The target is a helicase associated domain-containing protein from Streptomyces, possibly just one domain of it.

Target sequence: MGQQWMLENVLELSPAGEDERPVKRTQADKWALNMEAAAQFHQREGHLNVLRKHVELLDGGEDQAMKLGMFVDNARQRADKLAPERHEALSALGMCWA

Starting binder, a 94-residue minibinder: GYEEFEEEFRQEALDIIGDLLWDVLWDLDIDDFKIDYEFEDGEIIFKADKKTIEKIAKALELKAKEYERENPDEGINIEIMVDGNILRIYMYKN

Here is the predicted structure of the unmutated complex.
């Protein structure tokens, strides 16, 4: 949560030409990508009961393999510590918190 | 306030340490276990059998050092401590 807004603000204020390394993903960027994978899975399957070892491949011209099963399981195990916005977003995609 | 700052750091710690831990579990092909998250003073506590803890601790230490090296501007330090069946992961900033 707080890391997302800080990292975005720092990047916007310091548009250095030193970004020749592979794109470093912030924690907020990783969350957003996993939520995209979760939404894609839900749209296809009608639920979010994802096997722990499941990998979801994002479409859109990117070769991105998201470890969605691990992401969903991690979120479930820390459900009581998620920010309310994150909890609500996963619930809207059919997350089973039990 | 100070409470909001502390909560933001706790969320950041959960995200970073959680991501590293789950990458280790993936790399080691460990999928028959249960993680109990207990978040106290910026710690994450993981409990499993001793053999599993030792394997995870070794792999996690390497991942944590790599993270620190690849993200020097964050000033993050990750400590990993093993106590029998308990793995404690502690994060702090300089």
């Amino acid at each position: 949560m707080g890391q997302q807004w800080m990292l975005e603000n720092v990047l916007e204020l310091s548009p250095a030409g030193e970004d020749e390394r592979p794109v470093k993903r912030t924690q907020a960027d990783k969350w957003a990508l996993n939520m995209e994978a979760a939404a894609q899975f839900h749209q296809r399957e009608g639920h979010l009961n994802v096997l722990r070892k499941h990998v979801e491949l994002l479409d859109g011209g990117e070769d991105q393999a998201m470890k969605l099963g691990m992401f969903v399981d991690n979120a479930r195990q820390r459900a009581d510590k998620l920010a309310p916005e994150r909890h609500e977003a996963l619930s809207a995609l059919g997350m089973c918190w039990a | 306030g100070y409470e909001e700052f502390e909560e933001e750091f706790r969320q950041e710690a959960l995200d970073i340490i959680g991501d590293l831990l789950w990458d280790v579990l993936w790399d080691l092909d460990i999928d028959d276990f249960k993680i109990d998250y207990e978040f106290e003073d910026g710690e994450i506590i993981f409990k499993a059998d001793k053999k599993t803890i030792e394997k995870i601790a070794k792999a996690l230490e390497l991942k944590a050092k790599e993270y620190e090296r690849e993200n020097p501007d964050e000033g993050i330090n990750i400590e990993i401590m093993v106590d029998g069946n308990i793995l404690r992961i502690y994060m702090y900033k300089n």

The target's site is mostly helical and rich in positive side chains, including K24, R52, K53, K67, R78, K81 and R86. Among them lie nonpolar V23, V55 and M70 and polar Q27, D73, N74 and Q77. All structures and binding outcomes here are computer predictions, not measurements. Each mutant is made from the best design so far and compared with it, beginning with the starting binder, which cannot be reliably placed on the target.

Do the binder mutations Q11→A, D23→E, D31→K and Y67→E together help or harm predicted binding? They harm it, and the starting binder stays. Neither version settles into a dependable position, so contacts cannot explain the difference.

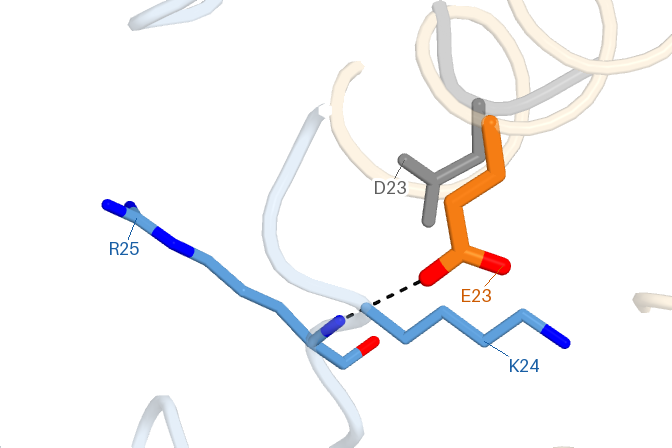
D23→E near target K24 and R25, with the old binder laid onto the new pose, the old side chain gray, the new one orange and target residues blue. The close-ups each come from a single predicted structure, whose polar contacts are dashed; a bond that most other predictions lack is treated as absent in the text.

True or false: would a mutant with F5→E and W22→Y outperform the starting binder? True, by a wide predicted margin, and both mutations are kept. The binder now has a defined position. Y22, in its first helix, rests against target M70, D73 and N74 and hydrogen-bonds to D73. Tyrosine plausibly suits this mixed patch by offering both a nonpolar ring and a hydroxyl. E5, in the same helix, makes no lasting contact, though it may contribute indirectly.

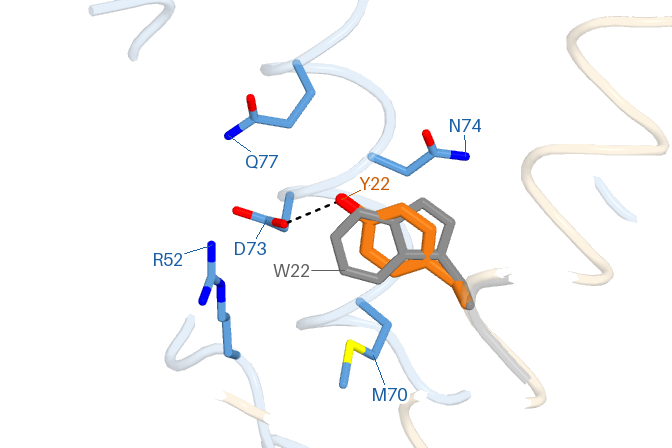
W22→Y among target M70, D73 and N74.

Suppose Y22→R and D29→V are introduced: what happens to binding? It is predicted to weaken sharply, so both are dropped. The binder loses its defined position. Arginine removes the ring lying against target M70, while valine cannot keep the salt bridge from the binder's loop residue D29 to target K53. Either loss could be responsible.

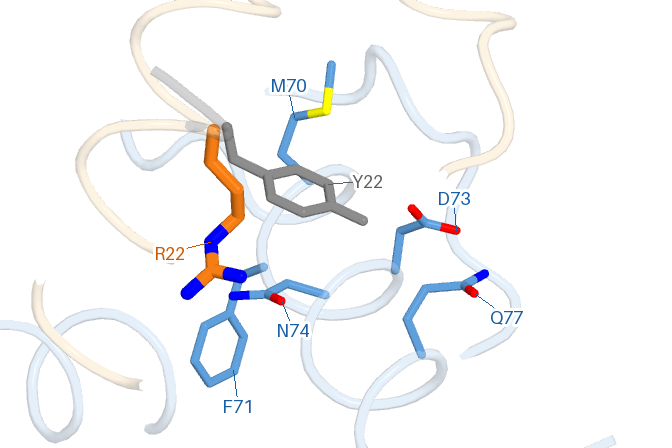
Y22→R near target M70, D73 and N74, with the mutant laid onto the earlier pose.

On a budget that covers only improvements, does L14→I with D31→E qualify? It doesn't; predicted binding falls steeply, with no reliable placement. In the first helix, L14 lies against target K81 and makes a backbone hydrogen bond to R78. Loop residue D31 has a backbone hydrogen bond to target R52 and a salt bridge to K53. Both mutations preserve chemical character, so branching or reach may be the problem.

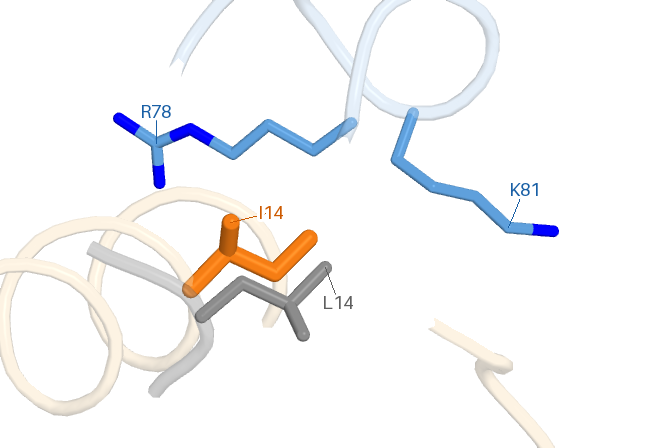
L14→I beside target R78 and K81.

Assume I16→R and Y22→R are introduced: is binding predicted to drop? Yes, heavily, and neither is kept. First-helix residue I16 loses its contact with target Q27, the tyrosine's contacts go too, and the binder's position becomes uncertain. Adding positive charges opposite an already positive surface is a likely handicap.

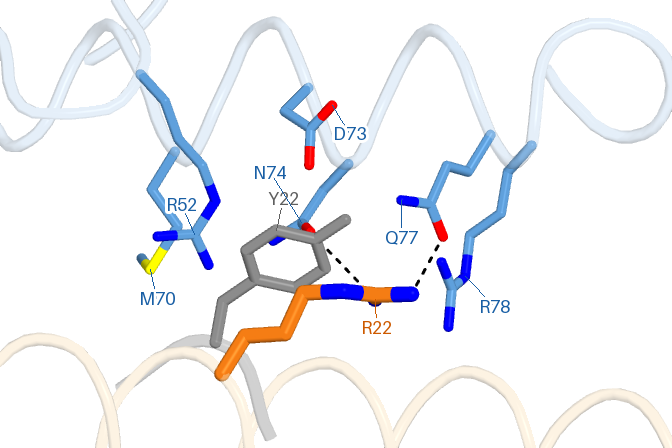
Y22→R near target M70, D73, N74 and R78.

What do E8→A, Q11→E, E12→L and W26→F do to the predicted strength of the complex? They strengthen it, and all are carried forward. In this stretch of the first helix, L12 reaches target Q27, where glutamate had no stable contact. F26 keeps tryptophan's contacts with target V55, K67 and M70, giving up K53, and binder D27 gains a salt bridge to K67. A8 stays clear, and residue 11 shifts from grazing target K81 to grazing A83. Closer nonpolar packing may help, but no mutation can be singled out.

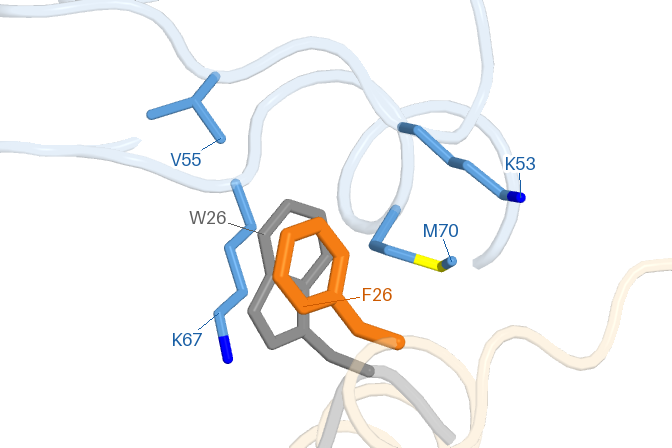
W26→F beside target K53, V55, K67 and M70.

Plainly put, does Y67→F help or harm? It helps predicted binding and is kept. Tyrosine, in the binder's second helix, only skims target Q27, whereas phenylalanine sits against V23. Binder L12, I16 and N71 also come to touch V23. Removing the hydroxyl apparently lets a largely nonpolar cluster close around this valine.

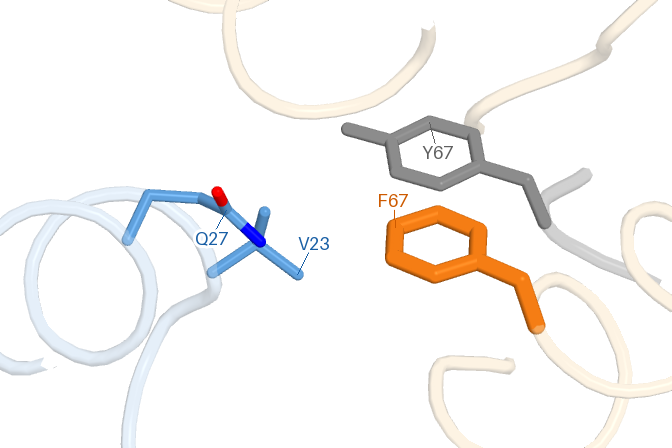
Y67→F beside target V23 and Q27.

True or false: would Y37→F with F39→I beat the best design so far? False; they are predicted to roughly tie, and the mutant is set aside. Loop residue 37 loses its hydrogen bond to target N74 and its contact with R78, but keeps Q77. Residue 39, in the first strand, still leans on target K81. A salt bridge between binder E11 and target R86 also disappears. These polar links seem dispensable, unless something offsets their loss.

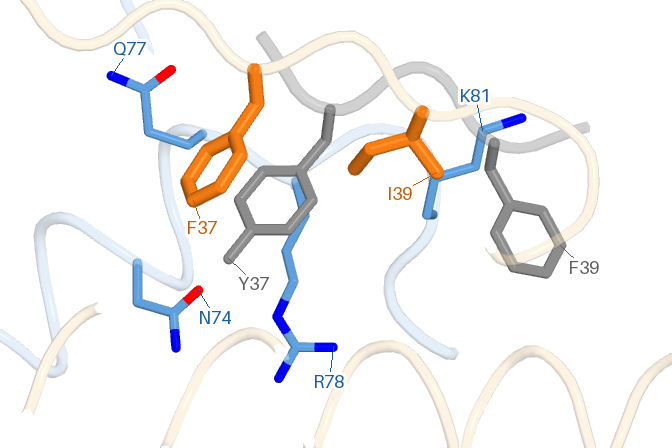
Y37→F and F39→I near target N74, Q77, R78 and K81.

Suppose F67→W is introduced: how does binding respond? It is predicted to weaken greatly, so F67 stays. Tryptophan leaves target V23 and merely brushes Q27. Binder L12 and I16 lose V23 as well, and E11 loses its salt bridge to target R86. Like tyrosine, tryptophan is larger and more polar than phenylalanine, which probably keeps the cluster from closing.

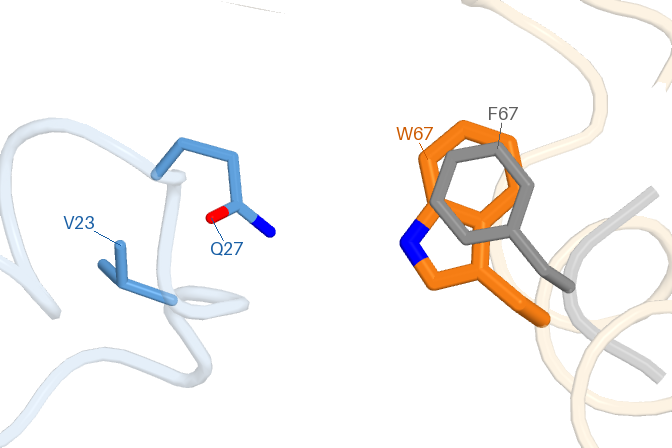
F67→W near target V23 and Q27.

If only improvements are worth making, does L12→I with Y37→H qualify? It doesn't; predicted binding goes far down. L12 touches target V23, K24 and Q27, and Y37 engages N74, Q77 and R78, but neither replacement holds a contact. Binder L14 also slips off target R78. Isoleucine's branch near the backbone may fit the helix poorly, and histidine may be too short or polar.

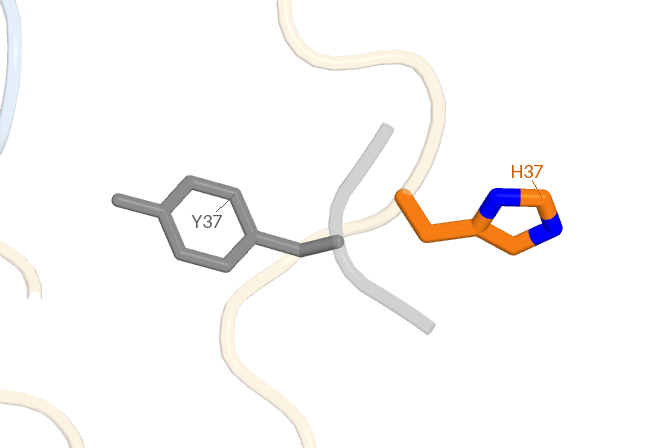
Y37→H, with the old binder laid onto the new pose and no target residue near enough to draw.

With E11→K, Y22→F, F39→V and F67→I, is binding predicted to drop? Yes, severely, leaving no trustworthy placement, and all are discarded. Lysine reverses the charge that pairs with target R86, and F22 lacks the hydroxyl for target D73. V39 and I67 replace rings that lie against target K81 and V23, respectively. Any of these could contribute.

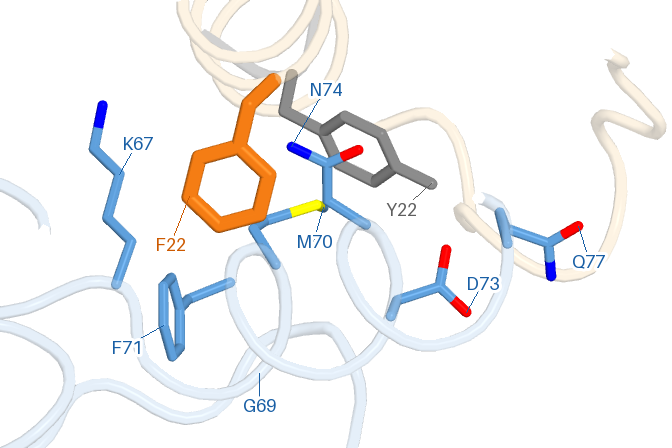
Y22→F near target M70, D73 and N74, with the mutant laid onto the earlier pose.

What do L12→W, D29→E, N71→V and E74→W do to the complex? They are predicted to weaken it greatly, and none is kept. The binder shifts, with W12 moving to target W5 and M6. In the loops, E29 loses the salt bridge to target K53, V71 loses V23, and W74 trades a hydrogen bond to the V23 backbone for glancing contact with W5 and N9. Binder D19 gains a hydrogen bond to target Q27, but E11 and L14 lose their partners. The bulky tryptophans may not fit around V23.

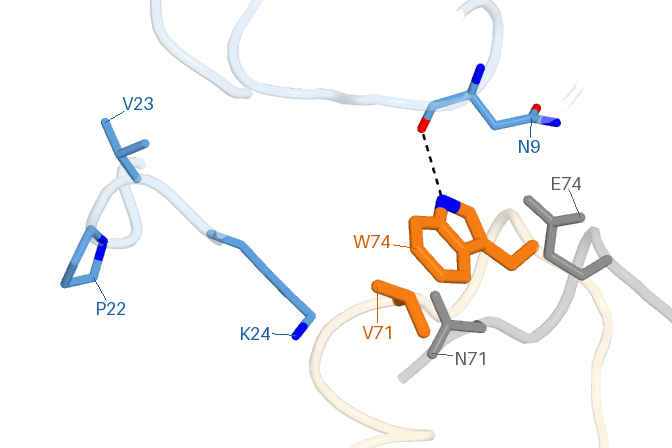
E74→W and N71→V near target N9, P22, V23 and K24.

Do Y37→F and I76→L together help or harm? They help predicted binding, and both are adopted. F37 gives up the hydrogen bond to target N74 and only skims R52 and Q77. Residue 76, in the third strand, grazes target V23 before and after. Elsewhere, binder F39 settles against target Q77 and R78 and D19 hydrogen-bonds to Q27, while E11 loses R86, L12 loses V23 and L14 loses R78. This rearrangement may explain the gain. Y37→F also appears in the earlier tie, so it cannot take the credit alone.

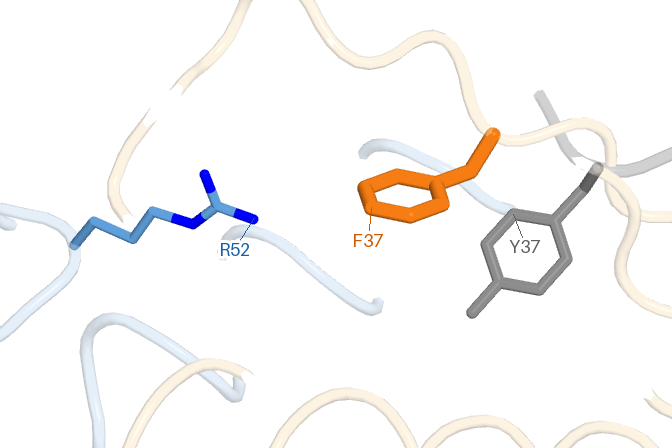
Y37→F near target R52, with the old binder laid onto the new pose.

True or false: would E11→Q with L12→E outperform the best design so far? False, it is predicted to fall far short. Residue 11 touches the region around target R78 and K81 only lightly in either form, but E12 abandons leucine's contacts with K24 and Q27. Binder F67 also leaves target V23, and D19 swaps Q27 for a salt bridge to K30. Nonpolar packing at position 12 seems more useful than a negative charge, even beside a lysine.

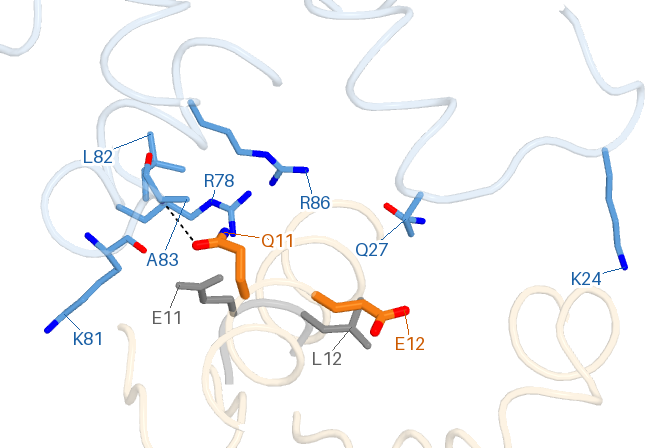
E11→Q and L12→E near target K24, Q27, R78 and K81.

Suppose F26→L and F33→K are introduced: what follows? Predicted binding weakens drastically, the placement becomes unreliable, and both are dropped. Leucine offers less surface to target V55, K67 and M70. Loop residue F33 rests on target R52, where a ring can lie along the arginine but a lysine would probably be repelled.

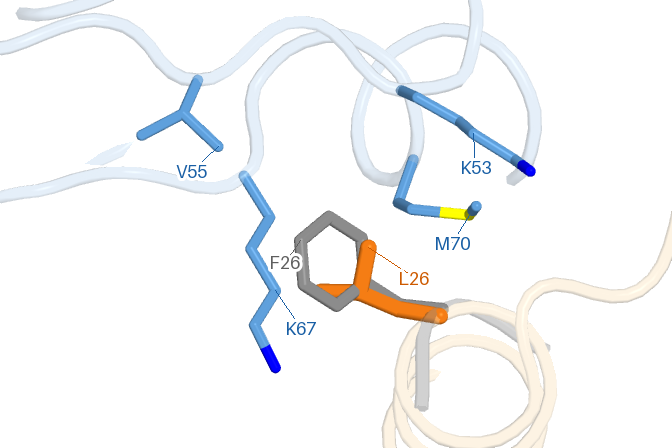
F26→L near target V55, K67 and M70, with the mutant laid onto the earlier pose.

With room only for improvements, does F39→I with I89→M qualify? It doesn't; predicted binding is about flat, so neither is adopted. I39 keeps target R78 but loses Q77, and residue 89, in the fourth strand, has no lasting contact either way. Isoleucine appears to be an adequate nonpolar partner for the arginine's long side chain.

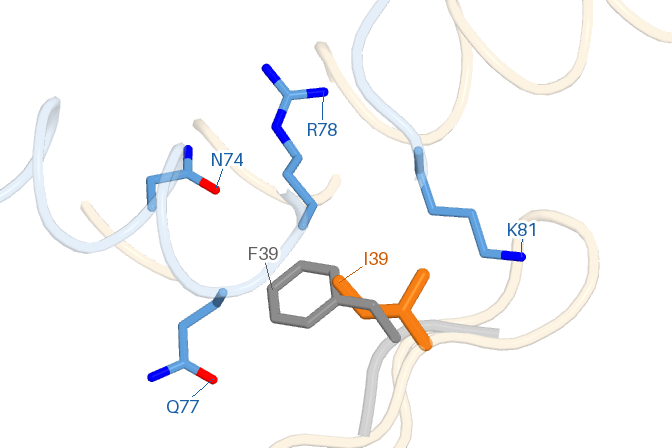
F39→I near target Q77 and R78.

Assume D29→G and F39→Y are introduced: is binding predicted to drop? Yes, steeply, with no dependable position left, and both are rejected. Glycine removes the salt bridge to target K53 and may loosen the loop. Tyrosine adds a hydroxyl to the ring facing target Q77 and R78. Their effects cannot be separated.

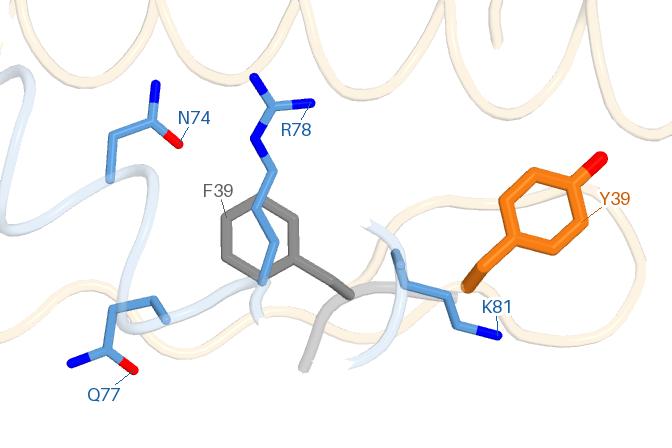
F39→Y near target Q77 and R78, with the mutant laid onto the earlier pose.

What do D15→N, Y22→F, L25→F and E40→P do to the complex? They are predicted to weaken it greatly, leaving the placement uncertain, and none is kept. In the first helix, N15 lacks the charge for aspartate's salt bridges to target R78 and R86, and F22 cannot hydrogen-bond to D73. Binder L25 and E40 only brush target M70 and K81, respectively, though extra bulk in the helix or proline in the first strand could disturb the fold.

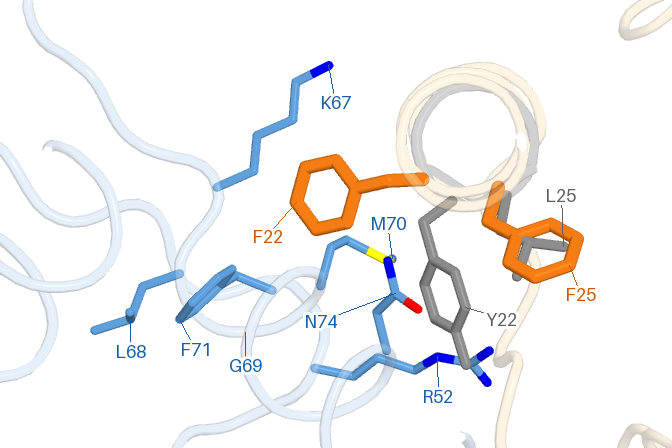
Y22→F and L25→F near target K67, M70 and N74, with the mutant laid onto the earlier pose.

The best design overall carries F5→E, E8→A, Q11→E, E12→L, W22→Y, W26→F, Y37→F, Y67→F and I76→L. It is predicted to bind far better than the start, with a confidently modelled interface.

Final sequence: GYEEEEEAFRELALDIIGDLLYDVLFDLDIDDFKIDFEFEDGEIIFKADKKTIEKIAKALELKAKEFERENPDEGLNIEIMVDGNILRIYMYKN

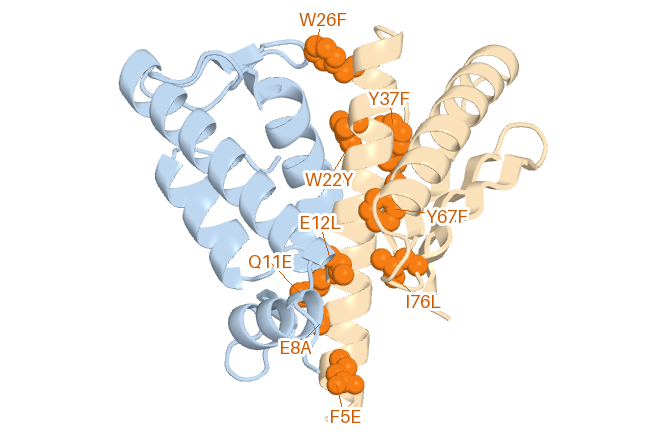
The final complex, with the target pale blue, the binder pale orange and side chains that differ from the start as orange spheres.

What does this target want from a binder? The predictions favor nonpolar contacts bordered by acidic side chains, with the first helix carrying much of the interface. Binder Y22 offers a ring to target M70 and a hydroxyl to D73, while F26 covers V55, K67 and M70. Binder L12, I16 and F67 enclose the patch formed by target V23, K24 and Q27. The clearest preference is for phenylalanine over tyrosine or tryptophan at 67, since these are tested alone. Binder L14, F33 and F39 lie along target K81, R52 and R78, respectively, and isoleucine seems tolerable at 39.

Among the binder's acids, D15 pairs with target R78 and R86, D23 with K67, D29 with K53 and D41 with K81. Binder D19 hydrogen-bonds to target Q27, and E74 to the V23 backbone. The predictions disfavor mutants that add positive charge at the interface, crowd target V23, or replace binder L12, Y22 or D29, even conservatively, although these warnings rest mostly on mutations tested in combination.